Fitting a minibinder to a polysaccharide pyruvyl transferase domain

A binding site that mixes greasy side chains with polar and charged ones poses two problems at once: the binder has to cover the hydrophobic surface, and it has to supply partners for the polar groups it takes away from water. This site belonged to a polysaccharide pyruvyl transferase domain-containing protein from Rhodobacterales, and the binder was a 67-residue miniprotein. All structures and binding effects here were computational predictions, with no experimental measurement behind them.

The target sequence: MSQTVFQHLRHTPNVGDLACSPGNYLDFGPSEFRDFSAPVPPCDLLVLGGGQVFNQCADAVVNHGAAARHKVIWGVGISETQQRGLMFDIIAPHCALIGCRDWGRAGCDYVPCASLLSPLFDAAPAPETEVVCFWHARKSGSVAAQNTYPSRDNHDISMAEAIAHMARGETVVSNSYHGTLWAMALGRKVLCVPFSDKFNGFREPPVMAVPEDWQNALGRAERRDILEEARAANHVFYEKVRNL

The starting binder: MSDFNFDFDKDNPEEQILMAIVFLIRTLLRRVDENVTNEDIKKELRSFLEFLLEQVREVKEEVVASQ

Predicted starting complex, target first:
């Protein structure tokens, strides 16, 4: 029997969803990774997330098909509406610990995405251009049409390639959750162009712009110092999980 | 029930509500299978719940098509 099973979105081209599991960065002993569509075998520990997937966790946590001794949510986005709603009441009693990447959620530990544990943030080169963009492949039609800056999107790209691209810019513009997060972790000036309420949970919010006006907002982009706090929060949560 | 693993847009509020409804219907299907001993009643309950899943599928397709 595997001691630990990690479940997160795996059948996806989205680099953030592929990179978010703490199993990529921390040692849990014998372990395996599963997509949410796969059944969970008997195990000592089921670790769900990261990503914006709180509702996706429900089947694994609540239904009898999951034979885990302990169930833990790690680095998952949970909106204020979800935290106060029916699904939280259904899911939370089955979890030993809930680590939420959003700040200020009652009943949760604050645990930013585990991808910030990656060593890729430790040796970023100096920027070589003023502005780069990193777009969400499915949410960027109008902003992509306006764009004249070097850009990549979050599909079919490695985490290393995404970070290398963003590191080229003194300023990074993004409407990707992980693009925004990783650019902040790199210590770049960041301008976020949000498309949903998932961007409302940053503890230290980046400067935000609307899609119609983001180019005029470039001068407002600011740095945020988030990397060491995020790494510390993940290690604290790791110790709690190890003591279950 | 892998058939119900739609490609829901996790960032679309309407699709998130539909996903929660699918979860609740699947949970009811499991409870019917586990707790209803009369086979004729069990079959009828499954039929109703499977019909509801199909309605959610149709609504999801309409939501996607309207975007």
């Amino acid at each position: 029997m595997s001691q630990t099973v990690f479940q997160h979105l795996r059948h996806t081209p989205n680099v953030g969803d592929l990179a978010c599991s703490p199993g990529n960065y921390l040692d849990f002993g014998p372990s395996e990774f599963r997509d949410f569509s796969a059944p969970v075998p008997p195990c000592d520990l089921l670790v769900l997330g990261g990503g914006q997937v709180f509702n996706q966790c429900a089947d694994a946590v609540v239904n009898h098909g999951a034979a885990a001794r302990h169930k833990v949510i790690w680095g998952v986005g949970i909106s204020e509406t979800q935290q106060r709603g029916l699904m939280f009441d259904i899911i939370a009693p089955h979890c030993a610990l809930i680590g939420c990447r959003d700040w200020g959620r009652a009943g949760c530990d604050y645990v930013p995405c585990a991808s910030l544990l990656s060593p890729l943030f430790d040796a970023a080169p100096a920027p070589e251009t003023e502005v780069v963009c990193f777009w969400h492949a499915r949410k960027s039609g109008s902003v992509a049409a306006q764009n004249t800056y070097p850009s990549r999107d979050n599909h079919d790209i490695s985490m290393a390639e995404a970070i290398a691209h963003m590191a080229r810019g003194e300023t990074v513009v993004s409407n990707s959750y992980h693009g925004t997060l990783w650019a902040m972790a790199l210590g770049r000036k960041v301008l976020c162009v949000p498309f949903s309420d998932k961007f409302n949970g940053f503890r230290e919010p980046p400067v935000m712009a609307v899609p119609e006006d983001w180019q005029n907002a470039l001068g407002r982009a600011e740095r945020r110092d988030i990397l060491e706090e995020a790494r510390a929060a993940n290690h604290v949560f790791y110790e709690k999980v190890r003591n279950l | 029930m892998s058939d119900f693993n739609f490609d829901f847009d996790k960032d679309n509020p309407e699709e998130q509500i539909l996903m929660a409804i699918v979860f609740l219907i699947r949970t009811l299907l499991r409870r019917v299978d586990e707790n209803v001993t009369n086979e004729d009643i069990k079959k009828e309950l499954r039929s109703f719940l499977e019909f509801l899943l199909e309605q959610v599928r149709e609504v999801k397709e309409e939501v996607v098509a309207s975007q």

In the starting model, the binder's first helix laid Met19, Ala20 and Phe23 against the target's helices, while its Gln16, Thr27 and Arg30 made hydrogen bonds there. In the preceding loop, binder Asp9, Lys10 and Asp11 formed salt bridges with target Lys139, Asp17 and Lys198, respectively. A script applied each candidate's substitutions to the best design so far, called the template.

The first candidate carried p.Phe23Met, and owing to this substitution the complex was predicted to weaken greatly. The binder's Phe23 had rested against target Ala58, Asp59, Val62, Met87 and Ile90, whereas the variant could not be placed reliably. Methionine is also hydrophobic, but its flexible chain probably could not stand in for a broad, rigid ring.

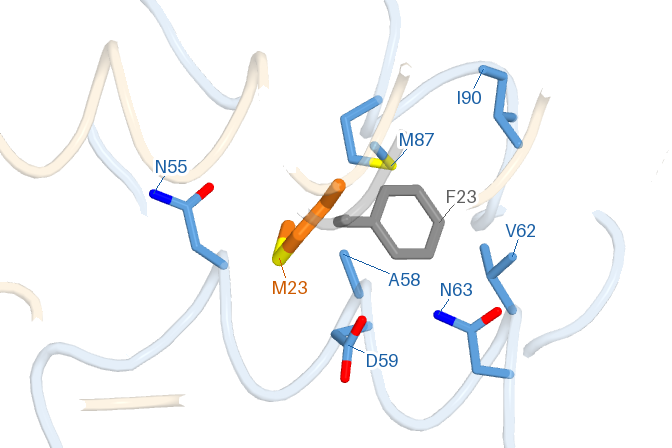
The p.Phe23Met substitution near target Ala58, Val62, Met87 and Ile90, with the old side chain in gray, the new one in orange and target residues in blue. In every panel, a dashed line is a polar contact in that particular model; the discussion ignores those that don't recur across predictions.

The next candidate combined p.Asp9Asn and p.Leu24Met, and next to the template its predicted binding was far worse. Asparagine removed the charge that had paired with target Lys139, while methionine replaced a leucine that only grazed target Ile90. The lost salt bridge was a plausible cause, but without a dependable model the two effects could not be separated.

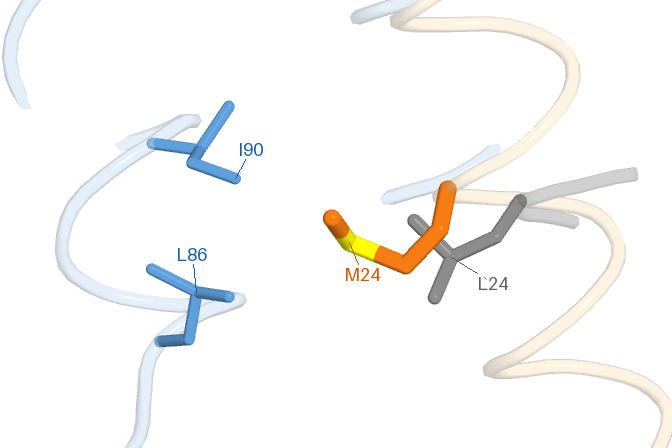
The p.Leu24Met substitution beside target Leu86 and Ile90.

For p.Lys10Pro with p.Val59Ala, the computed change in binding was a decrease. The binder's Lys10 had touched target Leu9 and paired with Asp17, though it also sat near the like charge of Lys198. Proline gave up both the attraction and the repulsion. Binder Val59, in the second helix, had no lasting target contact, and the variant's position remained uncertain.

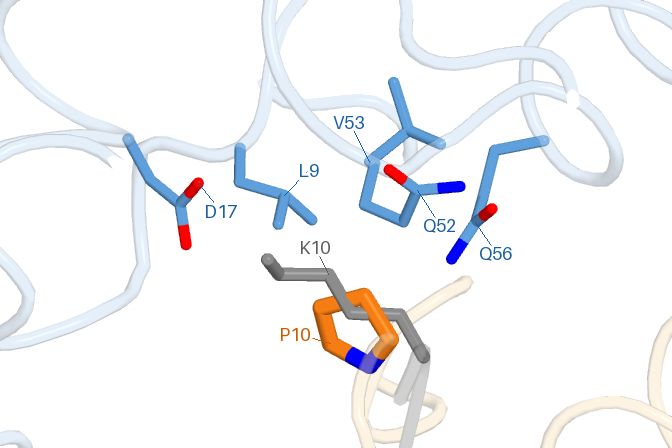
The p.Lys10Pro substitution among target Leu9, Asp17, Gln52, Val53 and Gln56.

Pairing p.Lys10Pro with p.Arg26His appeared, in the prediction, to impair binding. The binder's Arg26 had made no regular contact with the target, and again no trustworthy arrangement emerged. Proline was common to both setbacks, but it had not been tested alone.

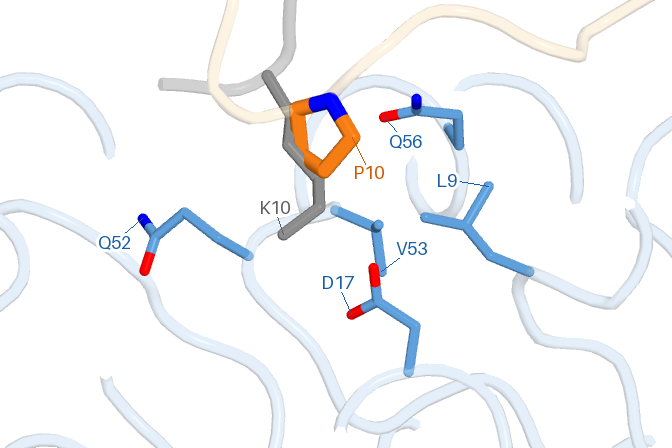
The p.Lys10Pro substitution in this candidate, with target Leu9, Asp17 and Gln52 nearby.

With p.Asp7Trp, p.Asp11Trp and p.Arg26Ser, the binder was predicted to hold the target much less firmly. Of the three original residues, only Asp11 had engaged the target, lying against Phe195 and pairing with Lys198. A bulky, neutral tryptophan could not keep that salt bridge and may have crowded the site, although the model was too uncertain to show it.

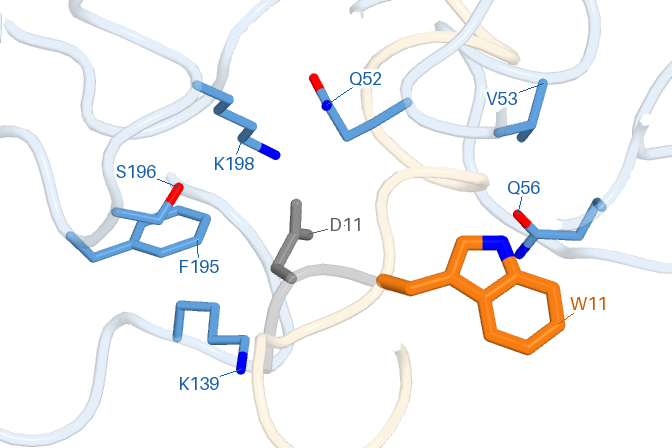
The p.Asp11Trp variant laid onto the earlier design's pose, near target Lys139, Phe195 and Lys198.

Then came p.Leu24Asp and p.Glu34Lys, owing to which the modelled complex weakened sharply and had no well-defined arrangement. Aspartate put a charge where leucine had brushed target Ile90, and shielding a carboxylate from water beside hydrophobic groups is usually costly. The charge reversal at binder position 34, which had no steady contact, could also have contributed.

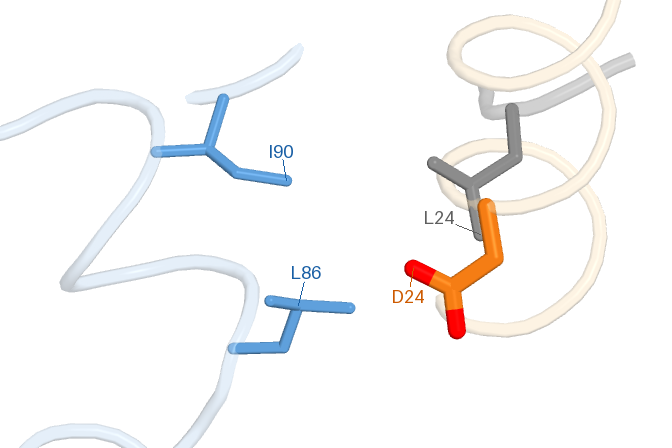
The p.Leu24Asp substitution next to target Leu86 and Ile90.

The following candidate carried p.Asp11Ala, p.Met19Leu and p.Arg30Tyr, and compared with the template it was predicted to bind far worse. All three replaced working residues: Asp11 had paired with target Lys198, Met19 had lain against Asn55 and Gln56, and Arg30 had hydrogen-bonded to Asn63. No reliable placement was found, and any of these changes might have been responsible. The starting design remained the template.

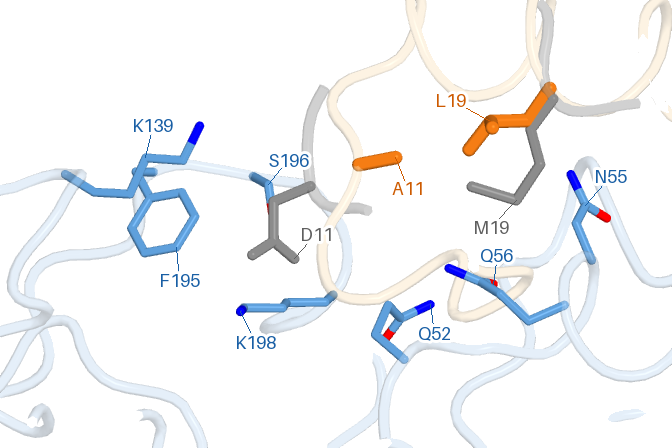
The p.Asp11Ala and p.Met19Leu substitutions laid onto the earlier design's pose, near target Asn55, Gln56, Phe195 and Lys198.

For p.Leu24Tyr with p.Arg26His, the computed change in binding was an increase, and this candidate became the template. Where leucine had only skimmed target Ile90, Tyr24 lay against Leu86 and Met87 and hydrogen-bonded to the Met87 backbone. Tyrosine's ring and hydroxyl seemed well suited to a greasy surface with an available backbone group. The binder's His26, unlike the arginine, engaged target Asp59 and Asn63, forming a hydrogen bond to the aspartate.

The binder also shifted. Its Asp9 traded target Lys139 for Arg138, its Asp11 gained a hydrogen bond to His136, and its Ala20 left Met87. Neither substitution could take sole credit, particularly as histidine had already appeared in a candidate that fared worse.

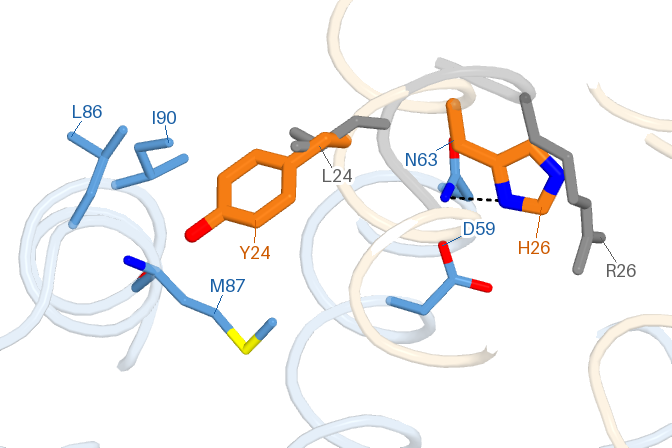
The p.Leu24Tyr and p.Arg26His substitutions with target Asp59, Asn63, Leu86, Met87 and Ile90.

Together, p.Asp7Gly, p.Lys10Pro and p.Asn38Asp appeared to improve predicted binding greatly, and all three were carried forward. Binder positions 7 and 38 had no persistent target contact before or after. Pro10 kept lysine's packing against target Leu9 and Gln52, gave up Asp17 and Val53, and removed the positive charge near Lys198. The binder's Phe8 gained a backbone hydrogen bond to target Gln56.

Flexible glycine and rigid proline may have reshaped the loop favorably. Since proline had accompanied two earlier declines, any benefit probably depended on the shifted binder or on the accompanying substitutions.

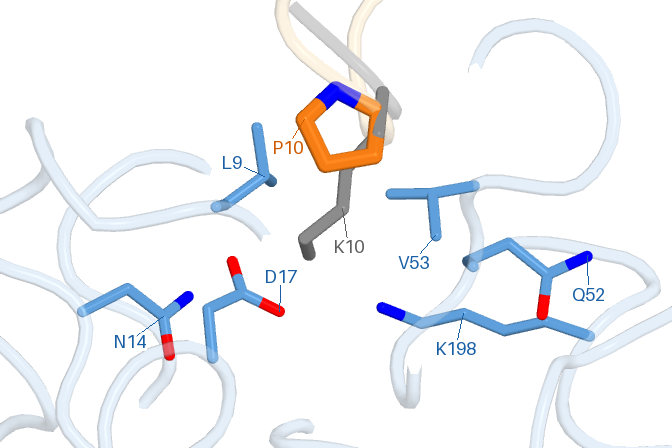
The p.Lys10Pro substitution near target Leu9, Asp17, Gln52, Val53 and Lys198.

With p.Glu15Leu, the binder was expected to hold the target more firmly, and the substitution joined the template. Neither side chain made steady contact with the target. Elsewhere, binder Asn5, Phe6 and Phe8 gained packing against target Phe36, His11 and Gln56, respectively, while the hydrogen bonds from Phe8 to Gln56 and from Thr27 to Asn63 disappeared. Leucine may have steadied the helix or the neighboring loop, but the contacts did not establish a cause.

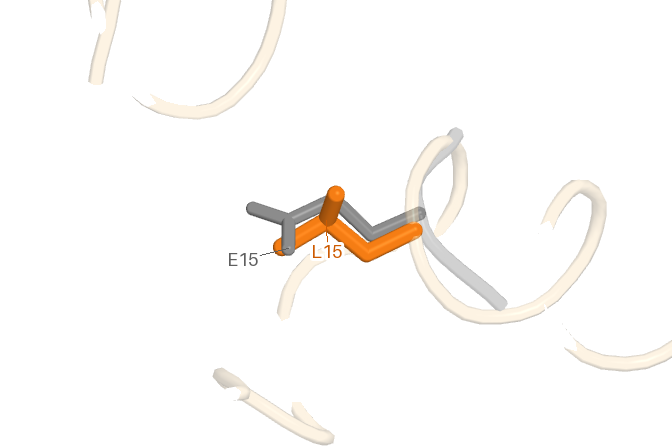
The p.Glu15Leu substitution, with no target residue close enough to be drawn.

Another candidate introduced p.Phe6Tyr, p.Phe23Val and p.Gln67Asn, and the complex was predicted to weaken substantially as a result. Tyr6 preserved the contacts with target His11 and Ser37, and Asn67 lost only a glancing touch on Arg138. Val23, however, kept target Ala58, Asp59 and Met87 but no longer reached Val62, Ile90 or Ile91. Binder Gln16 and Tyr24 also lost their hydrogen bonds to the target backbone, and Asn5 left Phe36. The underfilled hydrophobic patch was the likeliest explanation.

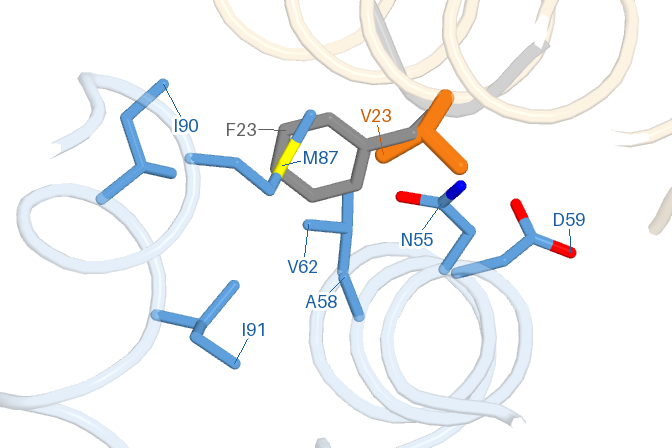
The p.Phe23Val substitution facing target Ala58, Val62, Met87, Ile90 and Ile91.

The variant with p.Met1Trp, p.Phe23Ile and p.His26Lys was predicted to bind far worse than the template, and its placement was unresolved. The binder's Met1 had not been part of the interface, but the other substitutions removed the phenyl ring and the histidine that bonded to target Asp59. Lysine could in principle pair with that aspartate, yet the combination fit the earlier suggestion that an aliphatic side chain was a poor replacement for Phe23.

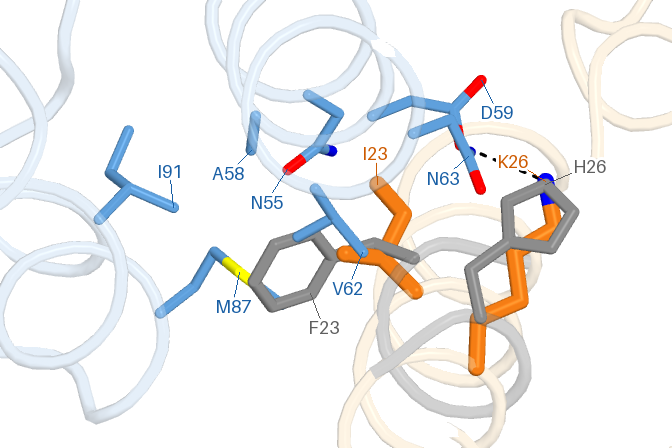
The p.Phe23Ile and p.His26Lys substitutions near target Asp59, Val62, Asn63, Met87 and Ile91.

For p.Ile17Glu, the computed change in binding was essentially none, and the template stayed as it was. Neither residue engaged the target consistently, which probably explained why this helix position tolerated a charge in place of a hydrophobic group.

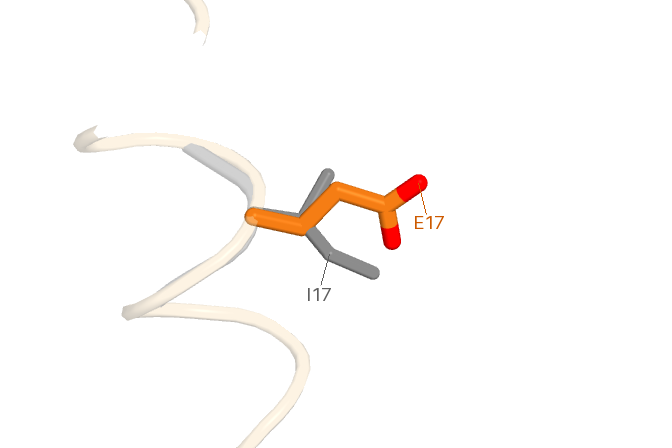
The p.Ile17Glu substitution, with no target residue near enough to show.

On its own, p.Phe8Val appeared to impair modelled binding. The binder's Phe8 had rested on target Gln56, whereas valine only grazed Leu9, and binder Gln16 lost its hydrogen bond to the target's Gln52 backbone. An aromatic face can cover a glutamine side chain, and the short, branched valine presumably lacked the reach.

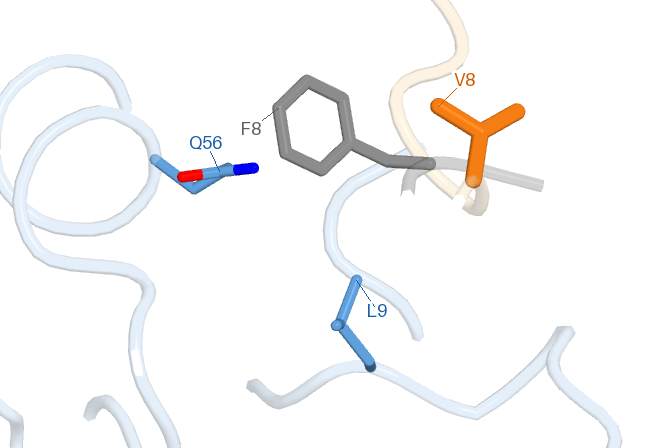
The p.Phe8Val substitution near target Leu9 and Gln56.

With p.Lys60Met, the binder was predicted to hold the target about as firmly as before, and the substitution was not kept. This position in the second helix had no steady target contact in either form. Binder Phe6 and Tyr24 lost packing against target His11 and Met87, and Arg30 lost its bond to the Val62 backbone, so not every lost contact brought a clear penalty.

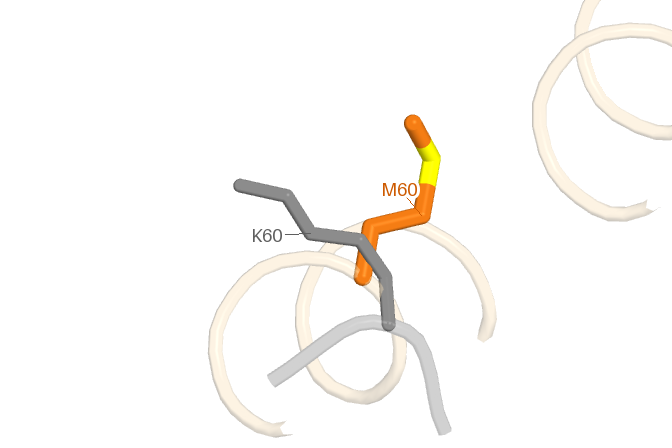
The p.Lys60Met substitution, with no target residue within drawing distance.

A further candidate combined p.Asp11Trp, p.Gln16Thr and p.Phe23Gly, owing to which the predicted complex weakened severely and could not be positioned with confidence. The binder's Asp11 had engaged target His136, Lys139, Phe195 and Lys198, and its Gln16 had bonded to Asn55 and the Gln52 backbone. Tryptophan removed the charge, threonine shortened the polar reach, and glycine left nothing to fill the hydrophobic patch. Their separate costs were unknown.

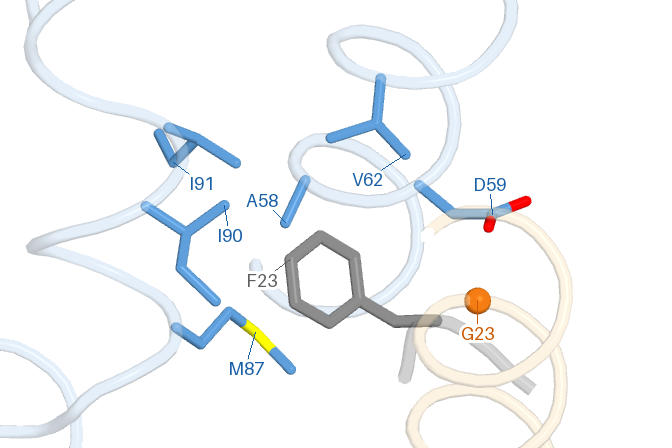
The p.Phe23Gly variant laid onto the earlier design's pose, facing target Ala58, Val62, Met87, Ile90 and Ile91.

The best design overall carried p.Asp7Gly, p.Lys10Pro, p.Glu15Leu, p.Leu24Tyr, p.Arg26His and p.Asn38Asp. It was predicted to bind far better than the starting design, with a confidently modelled interface.

Its sequence: MSDFNFGFDPDNPELQILMAIVFYIHTLLRRVDENVTDEDIKKELRSFLEFLLEQVREVKEEVVASQ

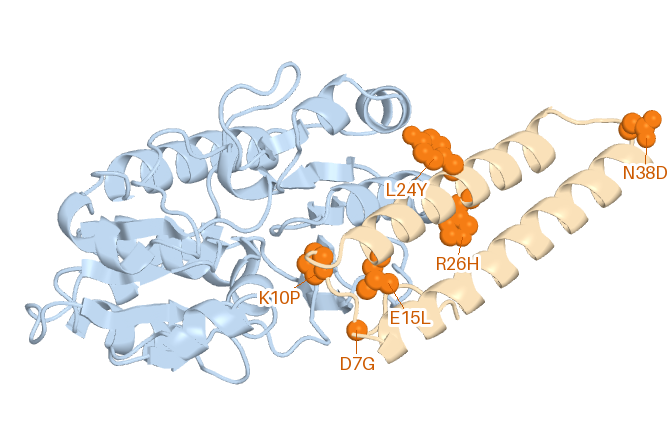
The final complex, with the target in pale blue, the binder in pale orange and side chains that differ from the start as orange spheres.

Along the binder's first helix, the predictions favored phenylalanine at position 23, covering target Ala58, Val62, Met87, Ile90 and Ile91. Tyrosine at 24, against target Leu86 and Met87, and histidine at 26, bonded to Asp59, were favored as a pair. Binder Gln16 and Arg30 supplied long hydrogen-bonding side chains, Met19 and Thr27 added packing, and leucine was preferred to glutamate at 15 despite lying outside the interface.

In the binder's loop, the predictions favored aromatic bulk at position 8 against target Gln56, and acidic residues at 9 and 11 facing Arg138 and Lys198. Proline at 10 was favored only alongside Gly7, Asp38 and the Tyr24 and His26 pair. The clearest things to avoid were replacing the ring at 23 and shrinking the one at 8. Neutralizing Asp9 or Asp11, or putting an acid at 24, also looked unfavorable, though those substitutions were only tested in combination.